Client: What are the target and the starting design, and how do they sit together?

Consultant: The target is a glycosyl hydrolase-like 10 domain-containing protein from Paenibacillus sp. YN15, possibly just one domain of it. The starting design, a 93-residue minibinder, has no reliably predicted position on it. All structures and binding effects here are computed, not measured.

Client: For reference, the target sequence is: MPDMTAHVKRVQAMGLSYMLWYSVPFIGYRSEAWQRLQSKLLYRMDSMGAGVLDPRYPEVREYLTGIYEKAAAEWGVDGLKLDFVDNFRLPPGDNPEPGGLSSSASLPDDDGRDTPSVQEGGHRLLSGVMERLQKHKPGMMIEFRQPYTGL

And the starting binder, our first parent, is: GPTLEEIIEVVLEDGFDDELIEVEHYASEDDDDYYSYVFVVKDKDGNWLVIQLYLVDEDDPDGFDPSSRRVVVAWFDDGGMNPEELIRRLLRR

This is the structural model for those sequences.
């Protein structure tokens, strides 16, 4: 990881805007945060080496918000590209059963979720991010993007 | 203003090591003045970054980016995700 504050300033000194691109729901298996958050997933994607965070947990939302807040307030980026936000959903391809969720094997036993709706959890995350970032940088550029194909 | 090569050199010099996976430039079919260049950089520890440069003509009234300015977009993978799979999903657009 470079010295991001210096890096961002050097690029900006060239007359360019600097945006950071985040794969919002994904947490990599080798990340430092994995040890803390691996019990708070919707599911795992072994081919990507990552889990999909469950936004129904306030701890997950604060973790992600803190990452983006650091980029804005400490590193001084001009914007964020928040990608894959539609992946805050349970995995496709399984029949709805009692509970309706077939790949909840990574769901924790701990019921710290503050909403039953994954979509509402995602909305709370993104609304909270927008509100907090606007306080640091009112003119900050935020782009939401989805994968091209999903294949 | 700086050239594309000068921008890439500055972005890479700031401690992004060593294995660069360059990909083809992408341009919007609906905007002849819009270009993006996507670079994948991996360091010796297996951390990687996707760099996307938007080069938008500031005088283009129909430009893709309403700010009409040149933008570096960078991505950090801090956790050992499989970069080949993620890159495949991102760059097959």
């Amino acid at each position: 990881m470079p010295d991001m504050t210096a890096h961002v300033k050097r690029v900006q000194a060239m007359g360019l805007s600097y945006m950071l691109w985040y794969s919002v729901p994904f947490i990599g298996y080798r990340s430092e945060a994995w040890q803390r958050l691996q019990s708070k997933l919707l599911y795992r994607m072994d081919s990507m080496g990552a889990g999909v965070l469950d936004p129904r947990y306030p701890e997950v939302r604060e973790y992600l918000t803190g990452i983006y807040e650091k980029a804005a307030a400490e590193w001084g980026v001009d914007g964020l590209k928040l990608d894959f936000v539609d992946n805050f959903r349970l995995p496709p391809g399984d029949n709805p059963e009692p509970g309706g969720l077939s790949s909840s094997a990574s769901l924790p036993d701990d019921d710290g979720r503050d909403t039953p709706s994954v979509q509402e959890g995602g909305h709370r995350l993104l609304s909270g991010v927008m509100e907090r970032l606007q306080k640091h940088k009112p003119g900050m550029m935020i782009e939401f993007r989805q994968p091209y194909t999903g294949l | 203003g700086p050239t594309l090569e000068e921008i890439i050199e500055v972005v890479l010099e700031d401690g992004f090591d060593d294995e660069l996976i360059e990909v083809e430039h992408y341009a919007s079919e609906d905007d002849d003045d819009y270009y993006s260049y996507v670079f994948v950089v991996k360091d010796k520890d297996g951390n990687w970054l996707v760099i996307q440069l938007y080069l938008v003509d500031e005088d283009d009234p129909d430009g893709f980016d309403p700010s009409s300015r040149r933008v570096v977009v960078a991505w950090f993978d801090d956790g050992g995700m499989n970069p080949e799979e993620l890159i495949r999903r991102l760059l097959r657009r």

Mutations refer to the binder, and each candidate is compared with the parent, the best design so far. What about V to F at position 10, V to L at position 11 and R to M at position 70?

Consultant: This candidate is expected to be a weaker binder. It enlarges two side chains in the first helix and removes a charge from the fourth strand. Neither version docks convincingly, so contacts cannot explain the decline.

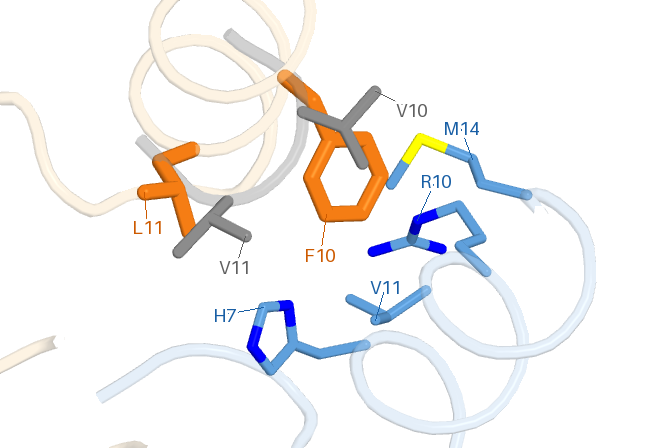
V to F at position 10 and V to L at position 11 near target H7, R10, V11 and M14, with old side chains gray, new ones orange and target residues blue. Here and below, any dashes link polar atoms that lie close in one sampled model; the description keeps to bonds found in a majority of the models.

Client: And M to L at position 81 with R to M at position 93?

Consultant: Predicted binding is essentially unchanged. Both mutations are in loops, and the binder's placement remains uncertain.

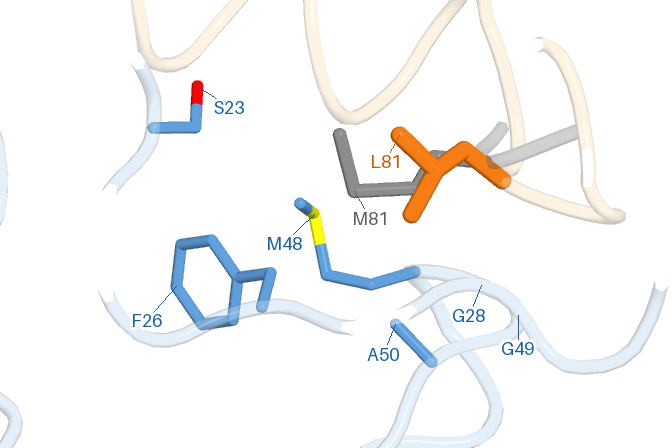
M to L at position 81, with target F26, M48 and A50.

Client: What about G to L at position 46, R to Y at position 70 and R to P at position 92?

Consultant: Predicted binding stays about the same. Hydrophobic bulk in the third and fourth strands and a proline near the end yield no definite docking.

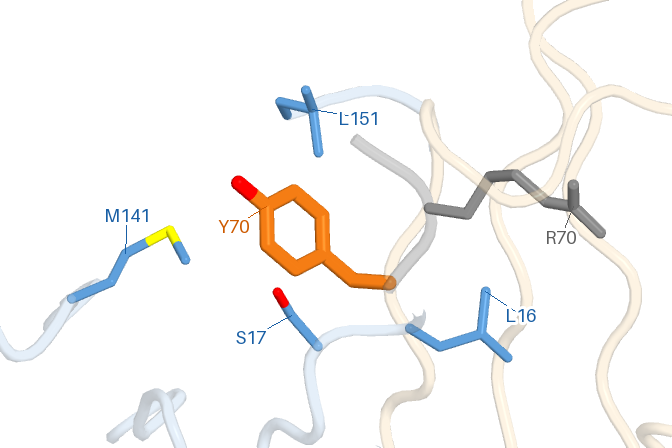
R to Y at position 70, with target L16, S17 and M141.

Client: How about V to F at position 73, W to L at position 75 and E to V at position 85?

Consultant: Predicted binding is more or less unchanged. These mutations in the fourth strand and second helix leave the placement unresolved, and the starting design remains the parent.

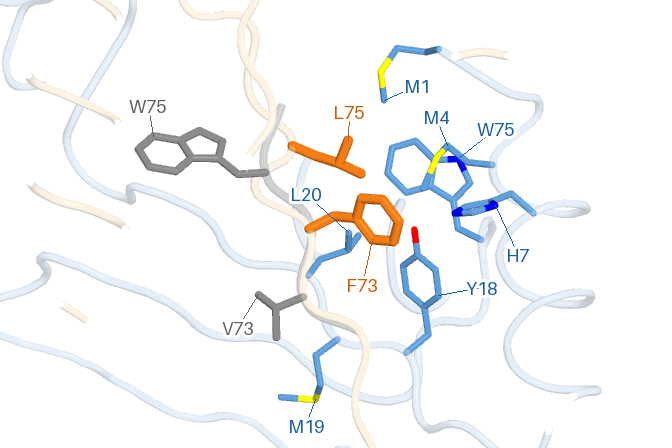
V to F at position 73 and W to L at position 75 near target Y18, M19 and L20, with the old binder laid onto the new pose.

Client: What happens with W to Y at position 75 and G to D at position 79?

Consultant: The pair is predicted to improve binding greatly, and this becomes the parent. The binder now has a defined position. Its Y75, on the fourth strand, rests against target W21, Y22 and S23 and hydrogen-bonds to S23. Its loop residue D79 touches target S31 and makes backbone hydrogen bonds with R30 and S31. Tyrosine offers a smaller ring with a hydroxyl, and replacing glycine may steady the loop, but neither mutation can be credited alone.

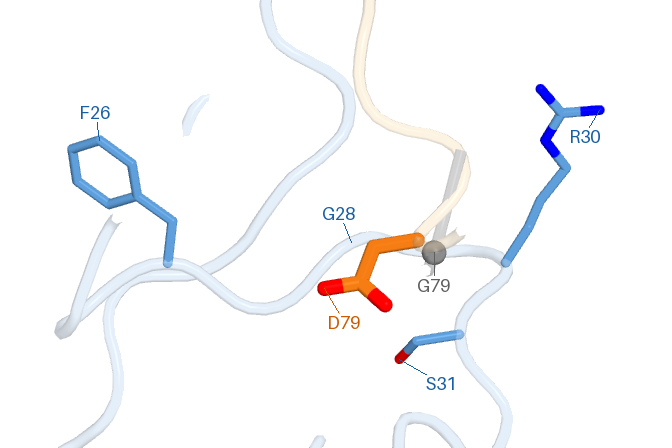
G to D at position 79, with target F26, G28, R30 and S31.

Client: Next is E to K at position 6, D to Y at position 78 and L to P at position 90.

Consultant: Predicted binding is sharply reduced, and the defined docking is lost. In the parent, E6 grazes target M14, D78 grazes target M1, and L90 lies against target W21 and F84. Proline could disrupt the second helix at that aromatic patch, though the other mutations may share the blame.

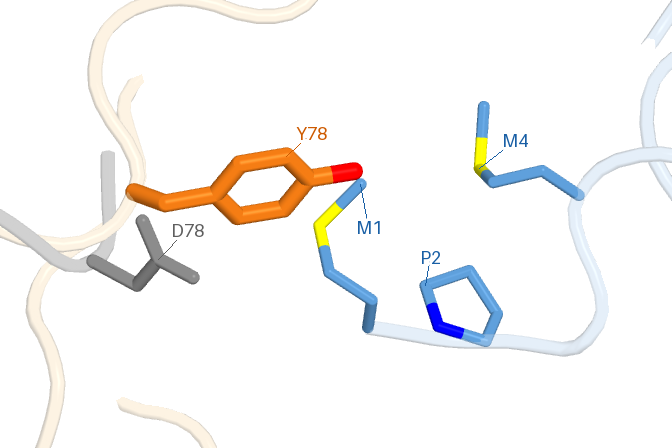
D to Y at position 78 near target M1, P2 and M4, with the variant laid onto the earlier design's pose.

Client: And E to R at position 6 alone?

Consultant: It is expected to be a much weaker binder, with no dependable placement. Losing a faint touch on target M14 hardly explains that. The acid may matter for the first helix or for the binder's overall charge.

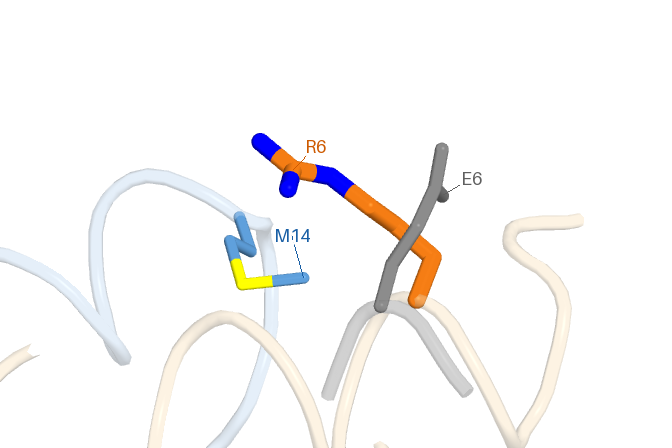
E to R at position 6, with target M14.

Client: What about R to T at position 69 and V to F at position 73?

Consultant: Together they are predicted to impair binding severely. Both lie on the fourth strand. Binder R69 skims target G15, L16 and S17, whereas T69 leans on L16. Binder V73 contacts target M19, W21 and K81, while F73 faces H7, V11 and Y18 and bonds to the M19 and W21 backbone. Binder Q52 loses its hydrogen bond to target K81. The strand seems to shift, and its new contacts bring no net benefit.

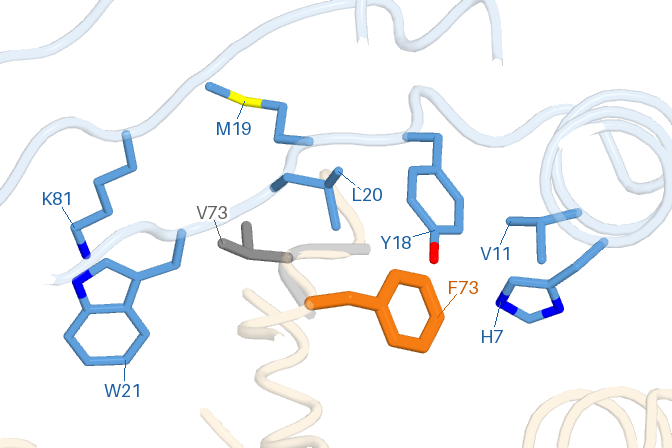
V to F at position 73, with target H7, V11, Y18, M19, W21 and K81.

Client: And E to L at position 6, F to E at position 76 and D to E at position 79?

Consultant: Predicted binding is greatly reduced, and the docking becomes uncertain. The parent's F76 nestles among target M1, P2, M4 and L20, a hydrophobic setting likely to disfavor glutamate. The candidate also alters the hydrogen-bonding loop and removes the acid at position 6, so the causes cannot be separated.

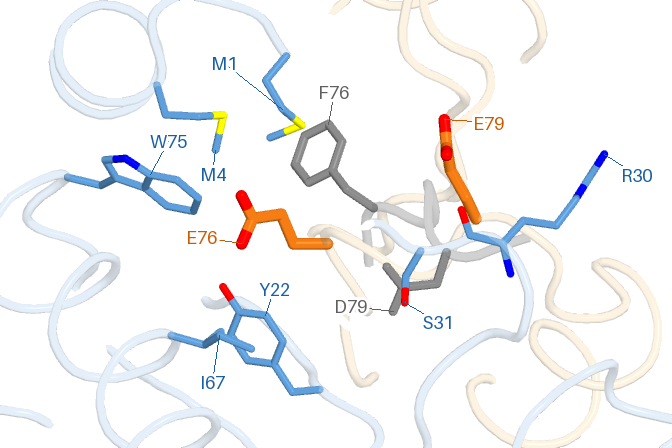
D to E at position 79 and F to E at position 76, with target M1, M4, R30 and S31.

Client: What does M to L at position 81 do by itself in this parent?

Consultant: It is predicted to impair binding heavily. Binder M81 lies against target F26 and A50, and with leucine the binder has no settled position. Methionine's flexible, unbranched chain may fit where a branched one cannot. The same mutation seemed harmless earlier, when there was no defined interface to lose.

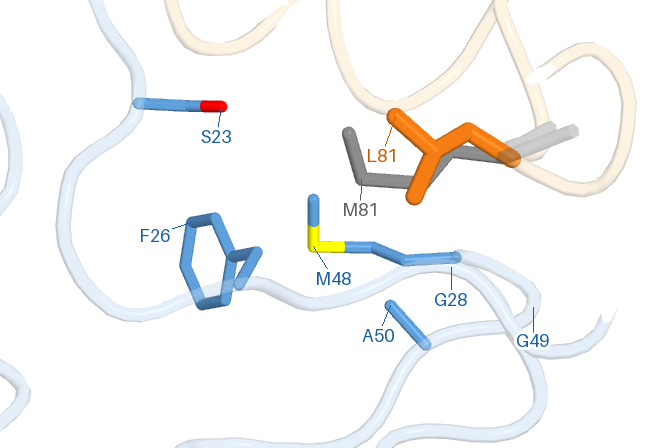
M to L at position 81, with target F26, G28, M48 and A50.

Client: How about V to M at position 71, D to S at position 79 and L to V at position 90?

Consultant: This is expected to be a far weaker binder. Its M71 keeps valine's contacts with target S17 and M19 and adds M141. Its S79 bonds to the backbone of target G28 and S31 instead of R30 and S31. The shorter V90 still touches target W21 but not F84. Binder R89 also leaves F84, and Q52 loses its bond to target K81. Poorer coverage of the aromatic patch is one plausible cause.

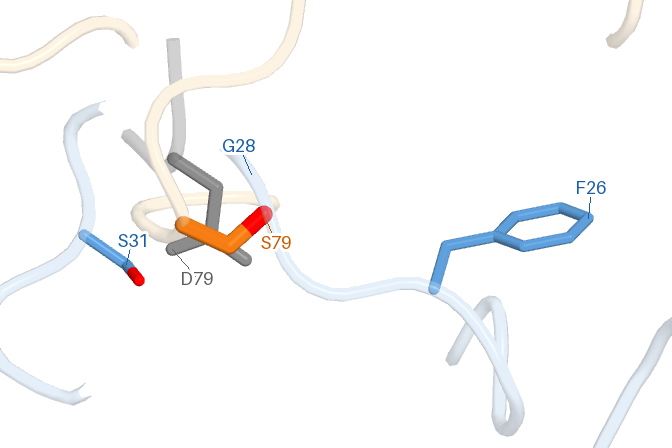
D to S at position 79, with target F26, G28 and S31.

Client: What about D to S at position 60, V to I at position 73 and L to M at position 90?

Consultant: Predicted binding is improved, making this the parent. Loop position 60 has no lasting target contact either way. Binder I73 trades valine's packing against target M19, W21 and K81 for Y18, and makes backbone hydrogen bonds with M19 and W21, as paired strands do. Binder M90 keeps target W21 and F84 and adds a backbone hydrogen bond to R145. Binder Y75 now touches target M4 and hydrogen-bonds to H7 and Y18.

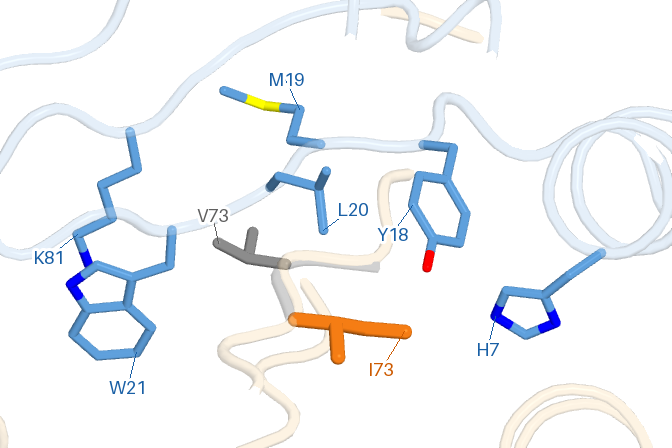
V to I at position 73, with target Y18, M19, L20 and W21.

Client: And going back, M to L at position 90?

Consultant: The reversal is predicted to impair binding. Leucine still touches target W21 and F84, but the bond to R145 disappears, and a new one from binder N82 to the target S47 backbone does not compensate. This isolates a contribution from methionine, which may let the end of the helix settle more favorably.

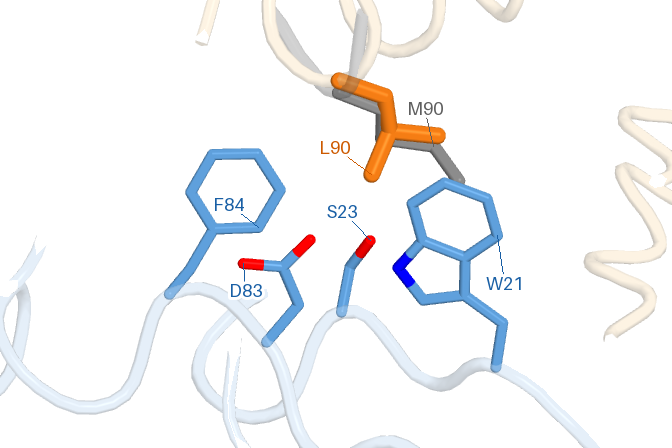
M to L at position 90, with target W21, S23, D83 and F84.

Client: What does E to R at position 6 do in this parent?

Consultant: Predicted binding is reduced, although the binder stays docked. Either residue only brushes target M14. Binder D14 gains a hydrogen bond to target H7 and a salt bridge with R10, while binder E13 loses H7 and binder V10 loses target V11. The first helix appears to shift, for reasons the contacts leave unclear.

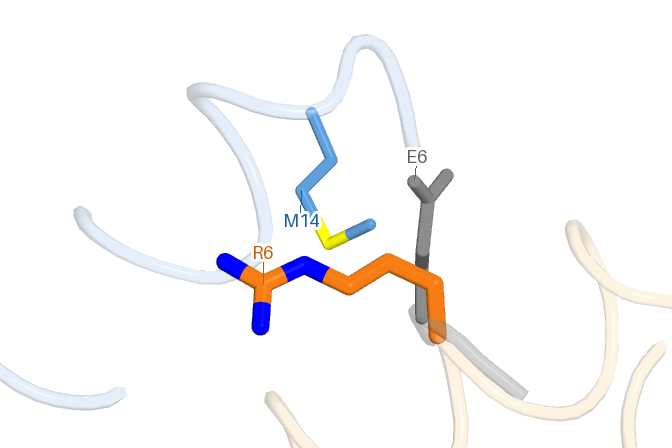
E to R at position 6, beside target M14.

Client: And R to S at position 93?

Consultant: Predicted binding is about the same, so the parent stays. The binder's terminal arginine touches target R145, placing like charges together. Serine gives up both the contact and the repulsion, which may cancel out, while binder R92 gains a backbone hydrogen bond to R145.

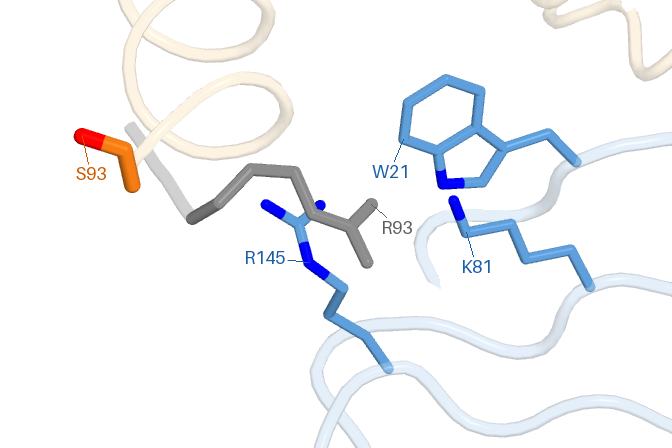
R to S at position 93, with target W21, K81 and R145.

Client: What about V to T at position 11?

Consultant: Expect a much weaker binder. The parent's V11, in the first helix, lightly touches target H7 and V11, while threonine sits against H7 alone. Binder D14 engages target H7 and R10, but binder V10, E13 and Y75 each lose contact with a target residue. Swapping a methyl for a hydroxyl may unsettle hydrophobic packing beneath the helix.

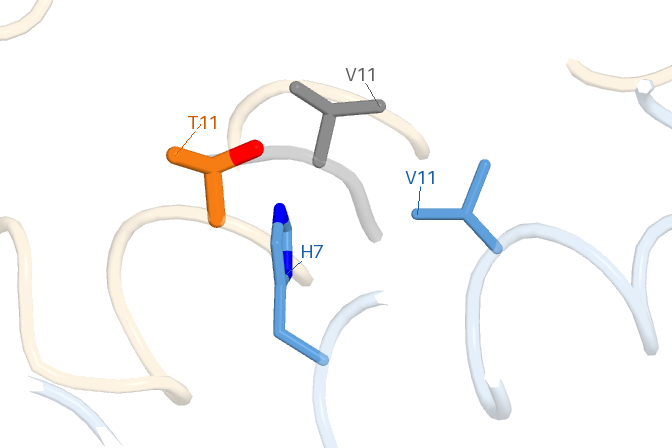
V to T at position 11, with target H7 and V11.

Client: And G to Y at position 15?

Consultant: This is predicted to improve binding, and it is kept. Glycine makes no lasting contact from the first helix, whereas tyrosine lies against target P2 and H7 and hydrogen-bonds to Y18. Binder V11 and D14 engage target H7, while binder E13 loses H7 and R10 and binder V10 loses target V11. Because D14 also reaches H7 in candidates predicted to be weaker, the ring and its hydroxyl are the likelier source of the gain.

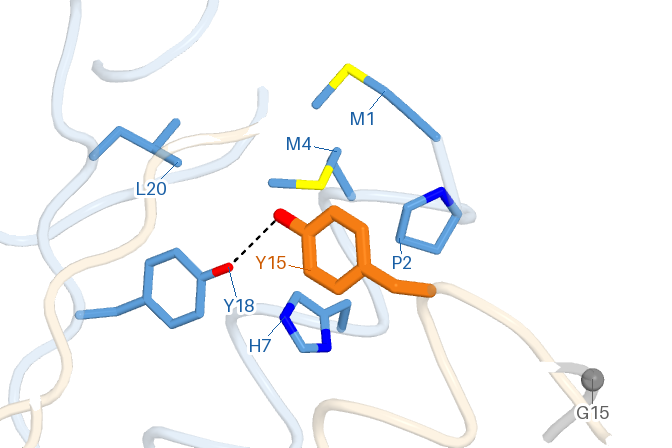
G to Y at position 15 near target P2, H7 and Y18, with the old binder laid onto the new pose.

Client: Which design is best overall?

Consultant: That last candidate, which carries Y15, S60, I73, Y75, D79 and M90. It has a confidently modelled interface and is expected to be a far stronger binder than the start.

Its sequence is: GPTLEEIIEVVLEDYFDDELIEVEHYASEDDDDYYSYVFVVKDKDGNWLVIQLYLVDEDSPDGFDPSSRRVVIAYFDDDGMNPEELIRRMLRR

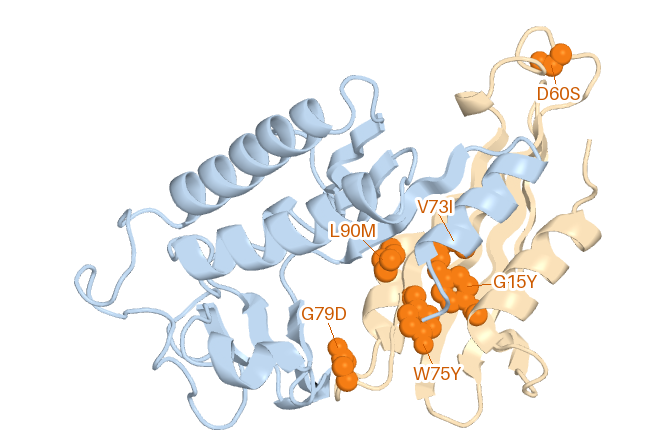
The final complex, with the target pale blue, the binder pale orange and side chains that differ from the start as orange spheres.

Client: So what does this target want from a binder?

Consultant: The predictions favor a central strand, binder residues 69 to 73, that pairs with the target backbone from S17 to W21, with hydrophobic V71, V72 and I73 along it. On one side, the binder's first helix offers nonpolar V10 and V11 to the target helix, acidic D14 to target H7 and R10, and a tyrosine at 15 to target P2, H7 and Y18.

Further along, they favor binder Y75 and D79, which arrived together, with the loop bonding to the backbone of target Y29 to S31. Flexible methionines suit binder position 81, against target M48 and A50, and position 90, against W21 and F84.

They disfavor arginine at binder position 6, threonine at 11, and leucine at 81 or 90. Phenylalanine at 73, glutamate at 76, and proline or valine at 90 also look risky, though each appears only alongside other mutations.